# Mutating a nanobody against a phosphopantetheine binding protein

The target was a phosphopantetheine binding protein from Myceligenerans.

Target sequence: MKAEKDERVDPGTMSAAIGETMGEVLGVAALGADEDFFARGGDSLRALEMVSRLGSHPAVPLARSSEAQSRLVESVFVDGTPAGLATVLTEFENH

Starting nanobody, numbered sequentially along the chain: QVQLVESGGGLVQAGASLRLSCAASGSSFSDNVLIVGWYRQAPGKQRELVAAIVPSLNKTNYADSVKGRFTISRDRAKNMVYLQMNSLKPEDTAVYYCNFVYTEGGGLGLSWGQGTQVTVSS

Predicted starting complex, target first:
Amino acid sequence: MKAEKDERVDPGTMSAAIGETMGEVLGVAALGADEDFFARGGDSLRALEMVSRLGSHPAVPLARSSEAQSRLVESVFVDGTPAGLATVLTEFENH
Amino acid sequence: QVQLVESGGGLVQAGASLRLSCAASGSSFSDNVLIVGWYRQAPGKQRELVAAIVPSLNKTNYADSVKGRFTISRDRAKNMVYLQMNSLKPEDTAVYYCNFVYTEGGGLGLSWGQGTQVTVSS
Repeated sequence: MKAEKDERVDPGTMSAAIGETMGEVLGVAALGADEDFFARGGDSLRALEMVSRLGSHPAVPLARSSEAQSRLVESVFVDGTPAGLATVLTEFENH
Repeated sequence: QVQLVESGGGLVQAGASLRLSCAASGSSFSDNVLIVGWYRQAPGKQRELVAAIVPSLNKTNYADSVKGRFTISRDRAKNMVYLQMNSLKPEDTAVYYCNFVYTEGGGLGLSWGQGTQVTVSS
């Protein structure tokens, strides 16, 4: 297998991109790092759409795999903040 | 595909308790489920998450407005999910929906029930 390019992005940059994506899905301004997706009107359908968009977001390359997608969906129901999801992604990718 | 049917709603007075049930049937229930949740939608409001179980993480989460009063649980052997609602308030009046998020065919799917009405009078 060819060496995977390290596309890891600094957690603050990922958090901002996640917050922007959450805002887009909810029809509001980008969520700050500590604002919860469900407290701002999220639901399961919007969570799936948000996570799907992250999978193609250039600032969040760690979200692309199906395993990352499932983990993000699970995590948003536990800690649905942009900072929380950014942390999950950095801890998830161990390869 | 998972089919969900809610029951147990009704009209009660403030301070009362209700237990909602959600019966799941169809495809394999426990192997593919990522999230089990209860949502509610009050008149004129958006649907909001009330409680969720995330089985792979052994965690539950509750909306702040229901913490300490509501308990989500499930019985995997019977394919049932419950929401125990204690100390009900008029603000809890809503249609309550059971929701599953699950994996299928390499992607993620959703199932919703038809909803059950809970009305809490003052």

Every structure and effect described here was computed from a model of the interface, and none was measured.

## Round 1: Asn61Tyr

Asn61Tyr, in the nanobody's CDR2, scored far below the starting design. Asn61 had formed a hydrogen bond to the backbone of target Phe77, whereas the tyrosine variant could not be placed on the target with confidence. The bulky ring probably did not fit where the small amide had.

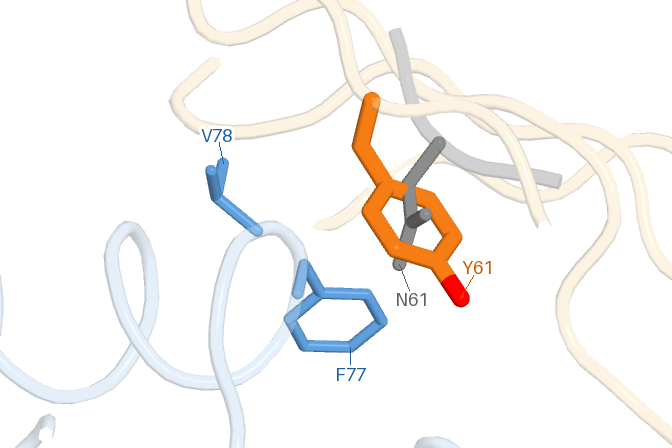
Asn61Tyr beside target Phe77 and Val78, with the old side chain gray, the new one orange and the target's residues blue. Only one of the repeated predictions is pictured each time, with dashes for its possible hydrogen bonds; the description keeps to bonds found in a majority of the models.

## Round 2: Leu57Val and Asn61Leu

Together, the CDR2 mutations Leu57Val and Asn61Leu lowered predicted affinity. Val57 lost the leucine's contact with target Glu74, while Leu61 rested against target Phe77 but could not hydrogen bond to its backbone. Binder Ile35 and Val54 also lost contacts. Either mutation could have been responsible, and the starting design remained the running best.

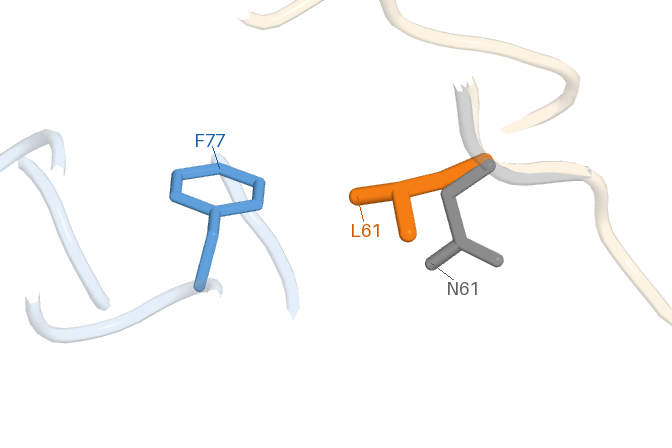
Asn61Leu near target Phe77, with the old binder laid onto the new pose.

## Round 3: Ile35Val

The predicted effect of Ile35Val in CDR1 was positive, and it became the running best. Isoleucine had touched target Glu74 and Phe77; valine, one carbon smaller, touched only Phe77. A gain despite a lost contact suggested that the larger side chain had been crowded against the target helix.

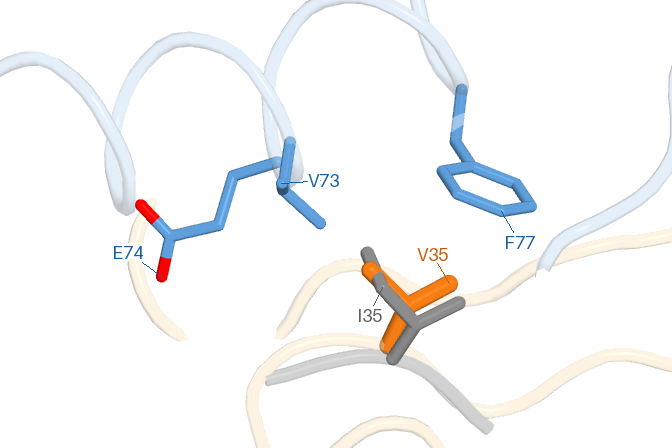
Ile35Val with target Val73, Glu74 and Phe77.

## Round 4: Ser56Ala and Leu108Ile

Ser56Ala in CDR2, combined with Leu108Ile in CDR3, ranked about level with the running best and was not kept. Alanine gave up the serine's hydrogen bond to target Glu74. Ile108 retained the contact with target Leu48 and added Gln69 and Val73, which binder Leu34 now also reached. The loss and gains may have cancelled, or each may have mattered little.

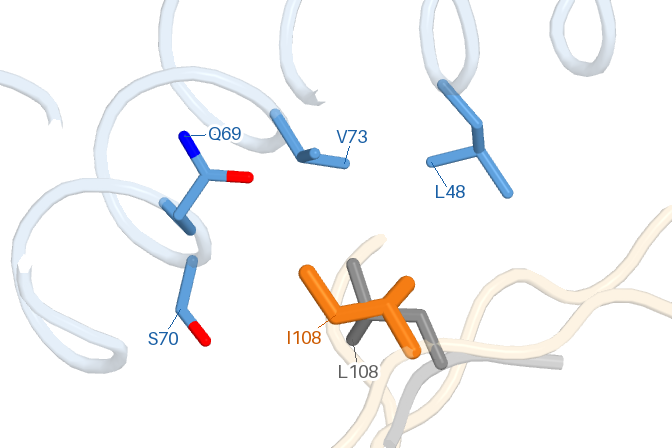
Leu108Ile among target Leu48, Gln69, Ser70 and Val73.

## Round 5: Val35Tyr

With Val35Tyr, the nanobody was expected to be a much weaker binder. Valine had nestled against target Phe77, but tyrosine left the binding pose uncertain. This was consistent with a space too small for an aromatic ring.

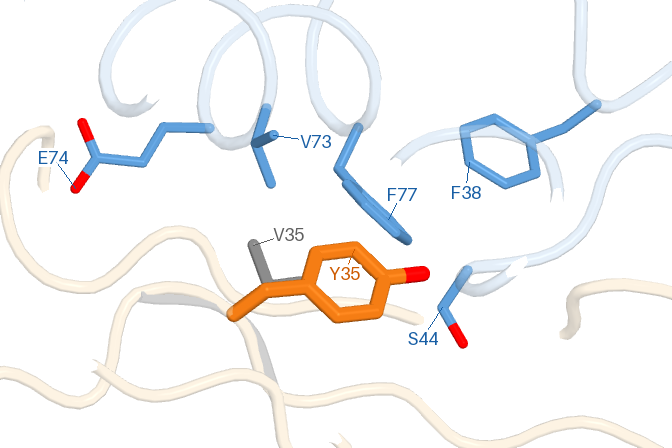
Val35Tyr near target Val73, Glu74 and Phe77, with the variant laid onto the earlier design's pose.

## Round 6: Leu108Val

Leu108Val left predicted affinity essentially unchanged, so leucine stayed. Both side chains lay against target Leu48, and the shorter one apparently sufficed for that hydrophobic contact.

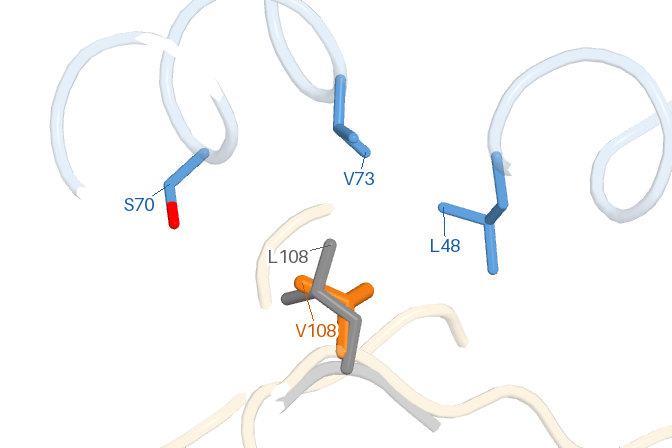
Leu108Val with target Leu48, Ser70 and Val73.

## Round 7: Asn61Gly

Asn61Gly ranked far below the running best. Removing the side chain removed the hydrogen bond to the backbone of target Phe77 and left no lasting contact. Since glycine could not crowd anything, the asparagine seemed to contribute a useful interaction of its own.

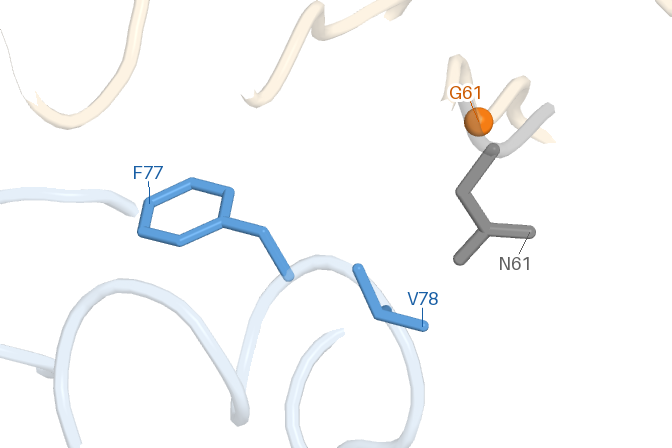
Asn61Gly beside target Phe77 and Val78.

## Round 8: Val35Trp and Lys59Leu

Pairing Val35Trp with the CDR2 mutation Lys59Leu had a strongly negative predicted effect. Val35 had touched target Phe77 and Lys59 had lain against target Val78, but the double mutant had no reliable pose. Given the result with tyrosine, tryptophan was the likelier cause, although Leu59 was not tested alone.

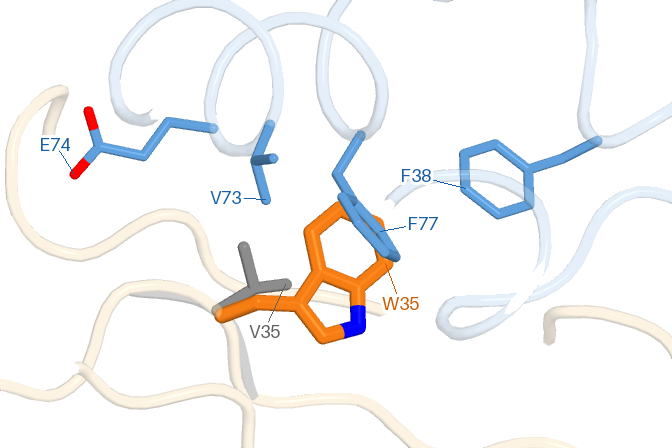
Val35Trp near target Val73, Glu74 and Phe77, with the variant laid onto the earlier design's pose.

## Round 9: Leu110Asp

Predicted affinity was higher with Leu110Asp in CDR3, which joined Val35 in the running best. Leucine had made hydrophobic contacts with target Leu45 and Leu48. Aspartate still touched Leu48, and it formed hydrogen bonds to target Ser44 and the backbone of Leu45.

These two residues lay at the start of a helix, where backbone NH groups lack their usual partners and often welcome a negative charge. The carboxylate probably satisfied polar groups that leucine could only cover.

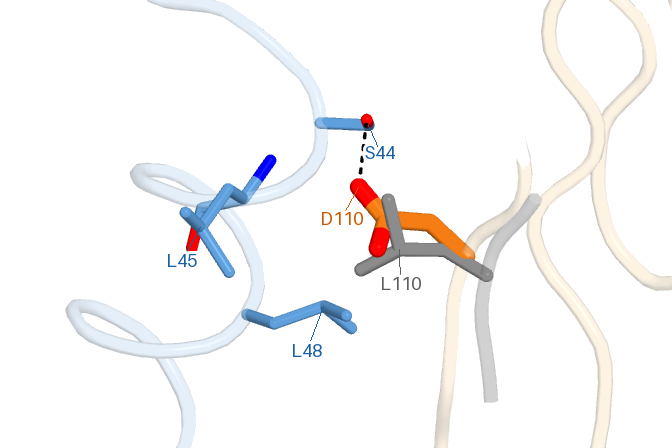
Leu110Asp with target Ser44, Leu45 and Leu48.

## Round 10: Val35Ile

Val35Ile, which restored the original residue, scored far below the running best. Isoleucine kept the contact with target Phe77 and added one with Val73, so the contacts alone did not explain the drop. Valine had now outranked isoleucine both with and without Asp110, supporting the idea of a tight size limit.

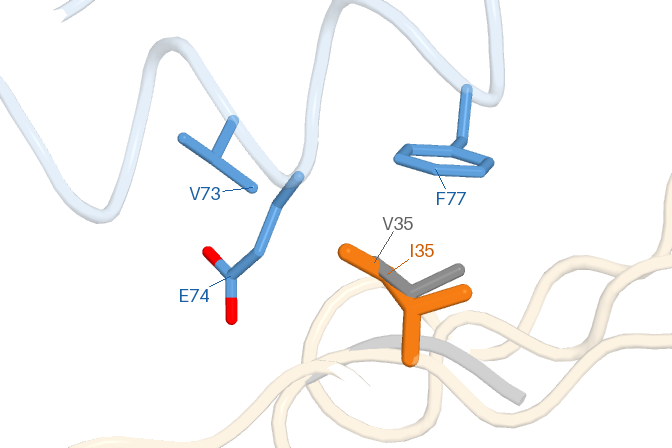
Val35Ile with target Val73, Glu74 and Phe77.

## Round 11: Leu57Arg

The Leu57Arg variant was expected to be a weaker binder than the running best. Leucine had rested on target Glu74. Arginine might have paired with that acid, but in the model it lay against target Arg71. Repulsion between the positive charges, along with the lost Glu74 contact, was a plausible cause.

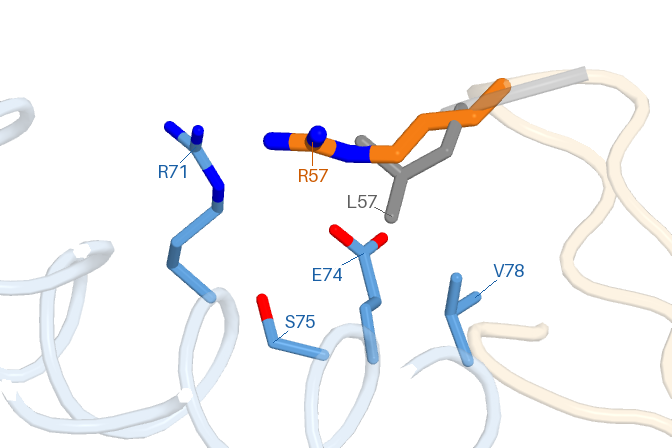
Leu57Arg near target Arg71, Glu74, Ser75 and Val78.

## Round 12: Val36Met and Leu108Tyr

Val36Met in CDR1, together with Leu108Tyr, ranked higher, and both were carried into the running best. Neither residue at position 36 made a persistent target contact. Leu108 had by now been touching target Leu48, Gln69 and Val73. Tyrosine kept Leu48 and Val73, exchanged Gln69 for Ser70, and hydrogen bonded to the Ser70 backbone.

The surrounding interface shifted too: binder Asn61 and Val101 gained contacts with target Val78 and Leu48, respectively, while binder Leu34 and Leu49 lost some. A ring with a polar tip seemed well suited to this patch, but an indirect contribution from Met36 could not be excluded.

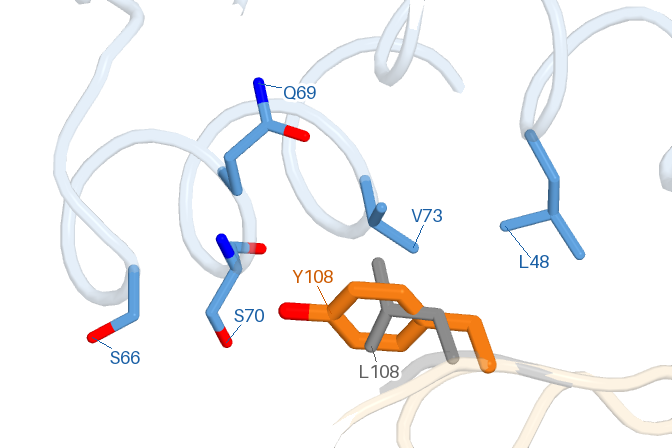
Leu108Tyr among target Leu48, Ser66, Gln69, Ser70 and Val73.

## Round 13: Asn32Arg and Asn58Asp

Asn32Arg in CDR1 and Asn58Asp in CDR2 had a neutral predicted effect together and were not retained. Neither position engaged the target before or after, so the new charges presumably had no partners there.

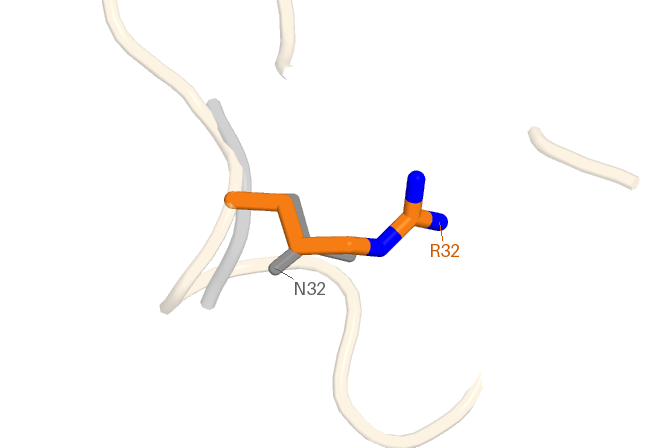
Asn32Arg, with no target residue close enough to be drawn.

## Round 14: Ser30Gly and Asn32Arg

The CDR1 pair Ser30Gly and Asn32Arg scored about the same as the running best, which stayed in place. Old and new residues alike lacked stable target contacts, and any flexibility added by glycine had no evident consequence.

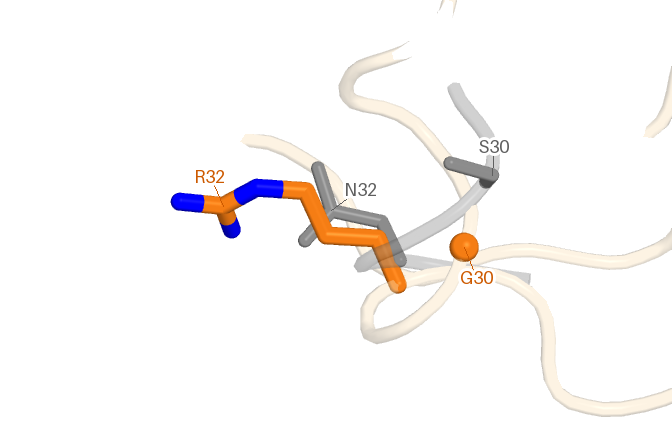
Ser30Gly and Asn32Arg, with no target residue near enough to show.

## Round 15: Asn61Pro and Val101Ala

Predicted affinity was much lower when Asn61Pro was combined with Val101Ala in CDR3. Proline touched target Phe77 and Val78 but could not donate the asparagine's hydrogen bond. Alanine lost the valine's contacts with target Leu48 and Phe77 and only grazed Ser44.

Other contacts rearranged, with binder Ala52 leaving target Phe77 and binder Tyr108 leaving target Val73. Both mutations removed plausible supports, so the loss could not be assigned to either.

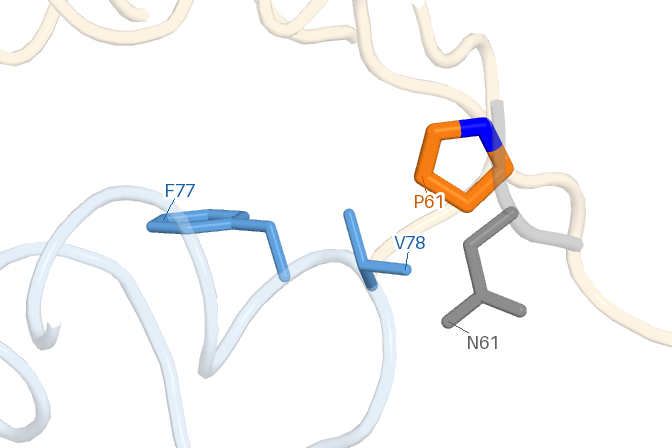
Asn61Pro beside target Phe77 and Val78.

## Round 16: Tyr108Arg

Tyr108Arg ranked far lower than the running best. Like tyrosine, arginine touched target Leu48 and Val73. It replaced the hydrogen bond to the target's Ser70 backbone with bonds to the Ser70 side chain and the Gln69 backbone.

However, binder Val101 lost target Leu48, and binder Asp110 lost its bond to the target's Leu45 backbone. A flexible, charged side chain probably suited this partly hydrophobic patch poorly and unsettled its neighbors.

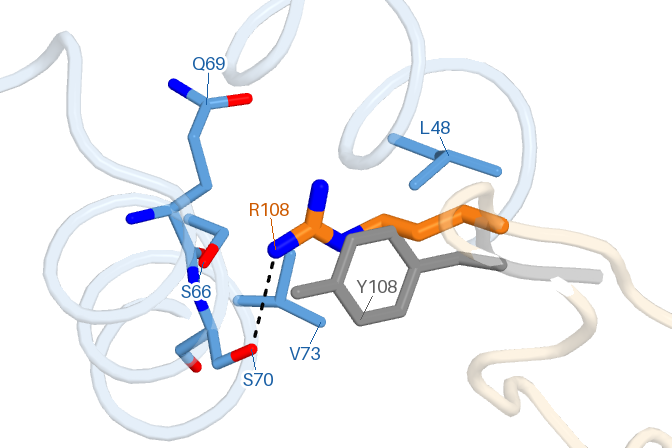
Tyr108Arg among target Leu48, Ser66, Gln69, Ser70 and Val73.

## Round 17: Asn32Arg

On its own, Asn32Arg made no appreciable difference to predicted affinity and was left out. Neither side chain held a contact with the target. This suggested that the earlier pairs containing it had not concealed large opposing effects.

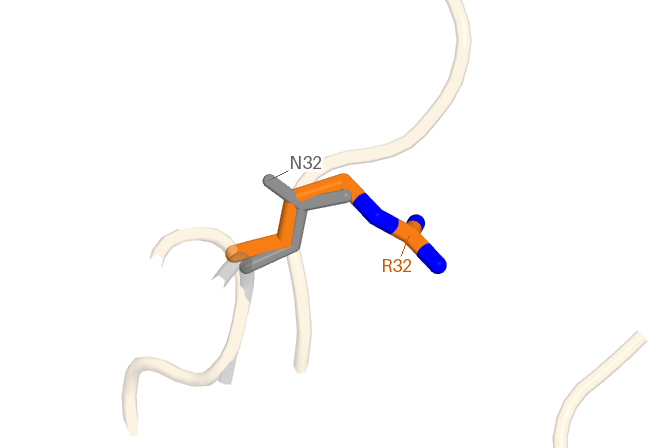
Asn32Arg, with no target residue within drawing range.

## Round 18: Gly105Gln

Gly105Gln in CDR3 ranked alongside the running best and was not adopted. Glycine had made no steady target contact, and glutamine found none, even though nearby Tyr108 and Asp110 of the binder were in the interface.

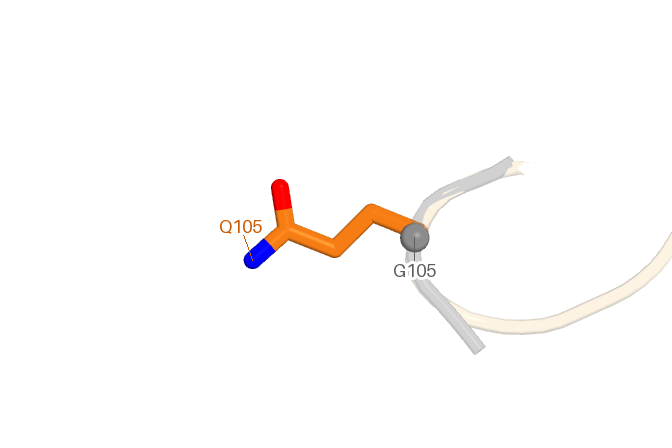
Gly105Gln, with no target residue close enough to appear.

## Round 19: Asp31Ile

The predicted effect of Asp31Ile in CDR1 was negligible, so aspartate remained. Neither residue maintained contact with the target, which probably explained why exchanging a charge for a hydrophobic group mattered so little.

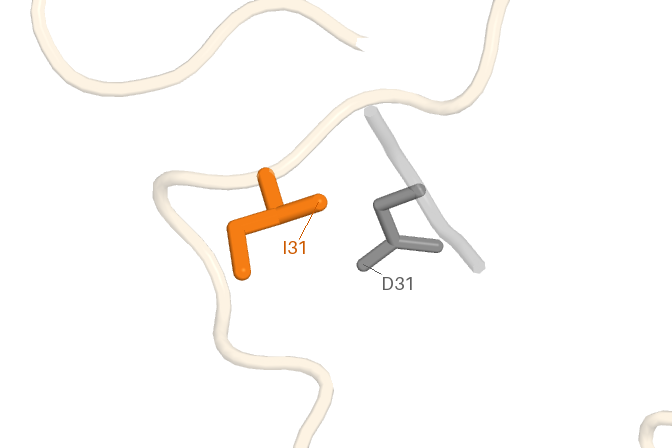
Asp31Ile, with the old binder laid onto the new pose and no target residue close enough to be drawn.

## The final design and the target's preferences

The best design came from round 12 and carried Ile35Val, Val36Met, Leu108Tyr and Leu110Asp. It scored far above the starting nanobody, and its interface was predicted with confidence.

Final sequence: QVQLVESGGGLVQAGASLRLSCAASGSSFSDNVLVMGWYRQAPGKQRELVAAIVPSLNKTNYADSVKGRFTISRDRAKNMVYLQMNSLKPEDTAVYYCNFVYTEGGGYGDSWGQGTQVTVSS

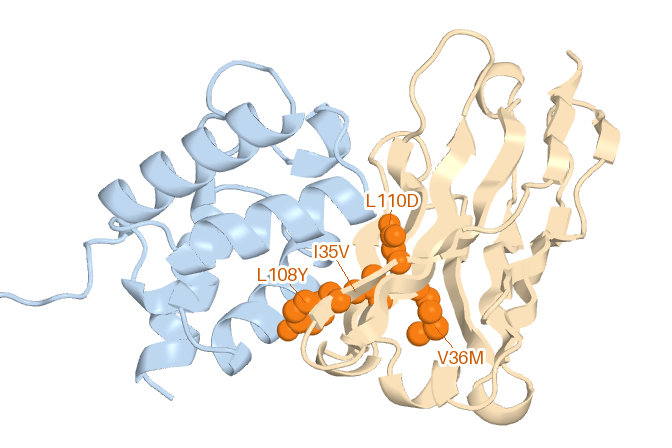
The whole final complex, with the target pale blue, the binder pale orange and the side chains that differ from the start as orange spheres.

Around target Phe77, the predictions favored a compact valine at binder position 35 and an asparagine at 61 that could hydrogen bond to the backbone. Binder Ala52 and Val101 completed the packing there. Along the same target helix, binder Val54, Ser56 and Leu57 met Glu74, and Lys59 met Val78.

At target Ser44 and Leu45, the predictions favored a polar partner: binder Asp110, alongside hydrogen bonds to Ser44 from Tyr39 and Asn99, two positions that were never varied. Across target Leu48, Ser70 and Val73, they favored a largely hydrophobic residue at binder position 108, with tyrosine, accompanied by Met36, ranking highest.

The predictions argued against anything larger than valine at binder position 35, replacement of Asn61, and arginine at 57 or 108. The mutations tried at binder positions 30, 31, 32, 58 and 105, which lacked steady target contacts, offered no predicted advantage.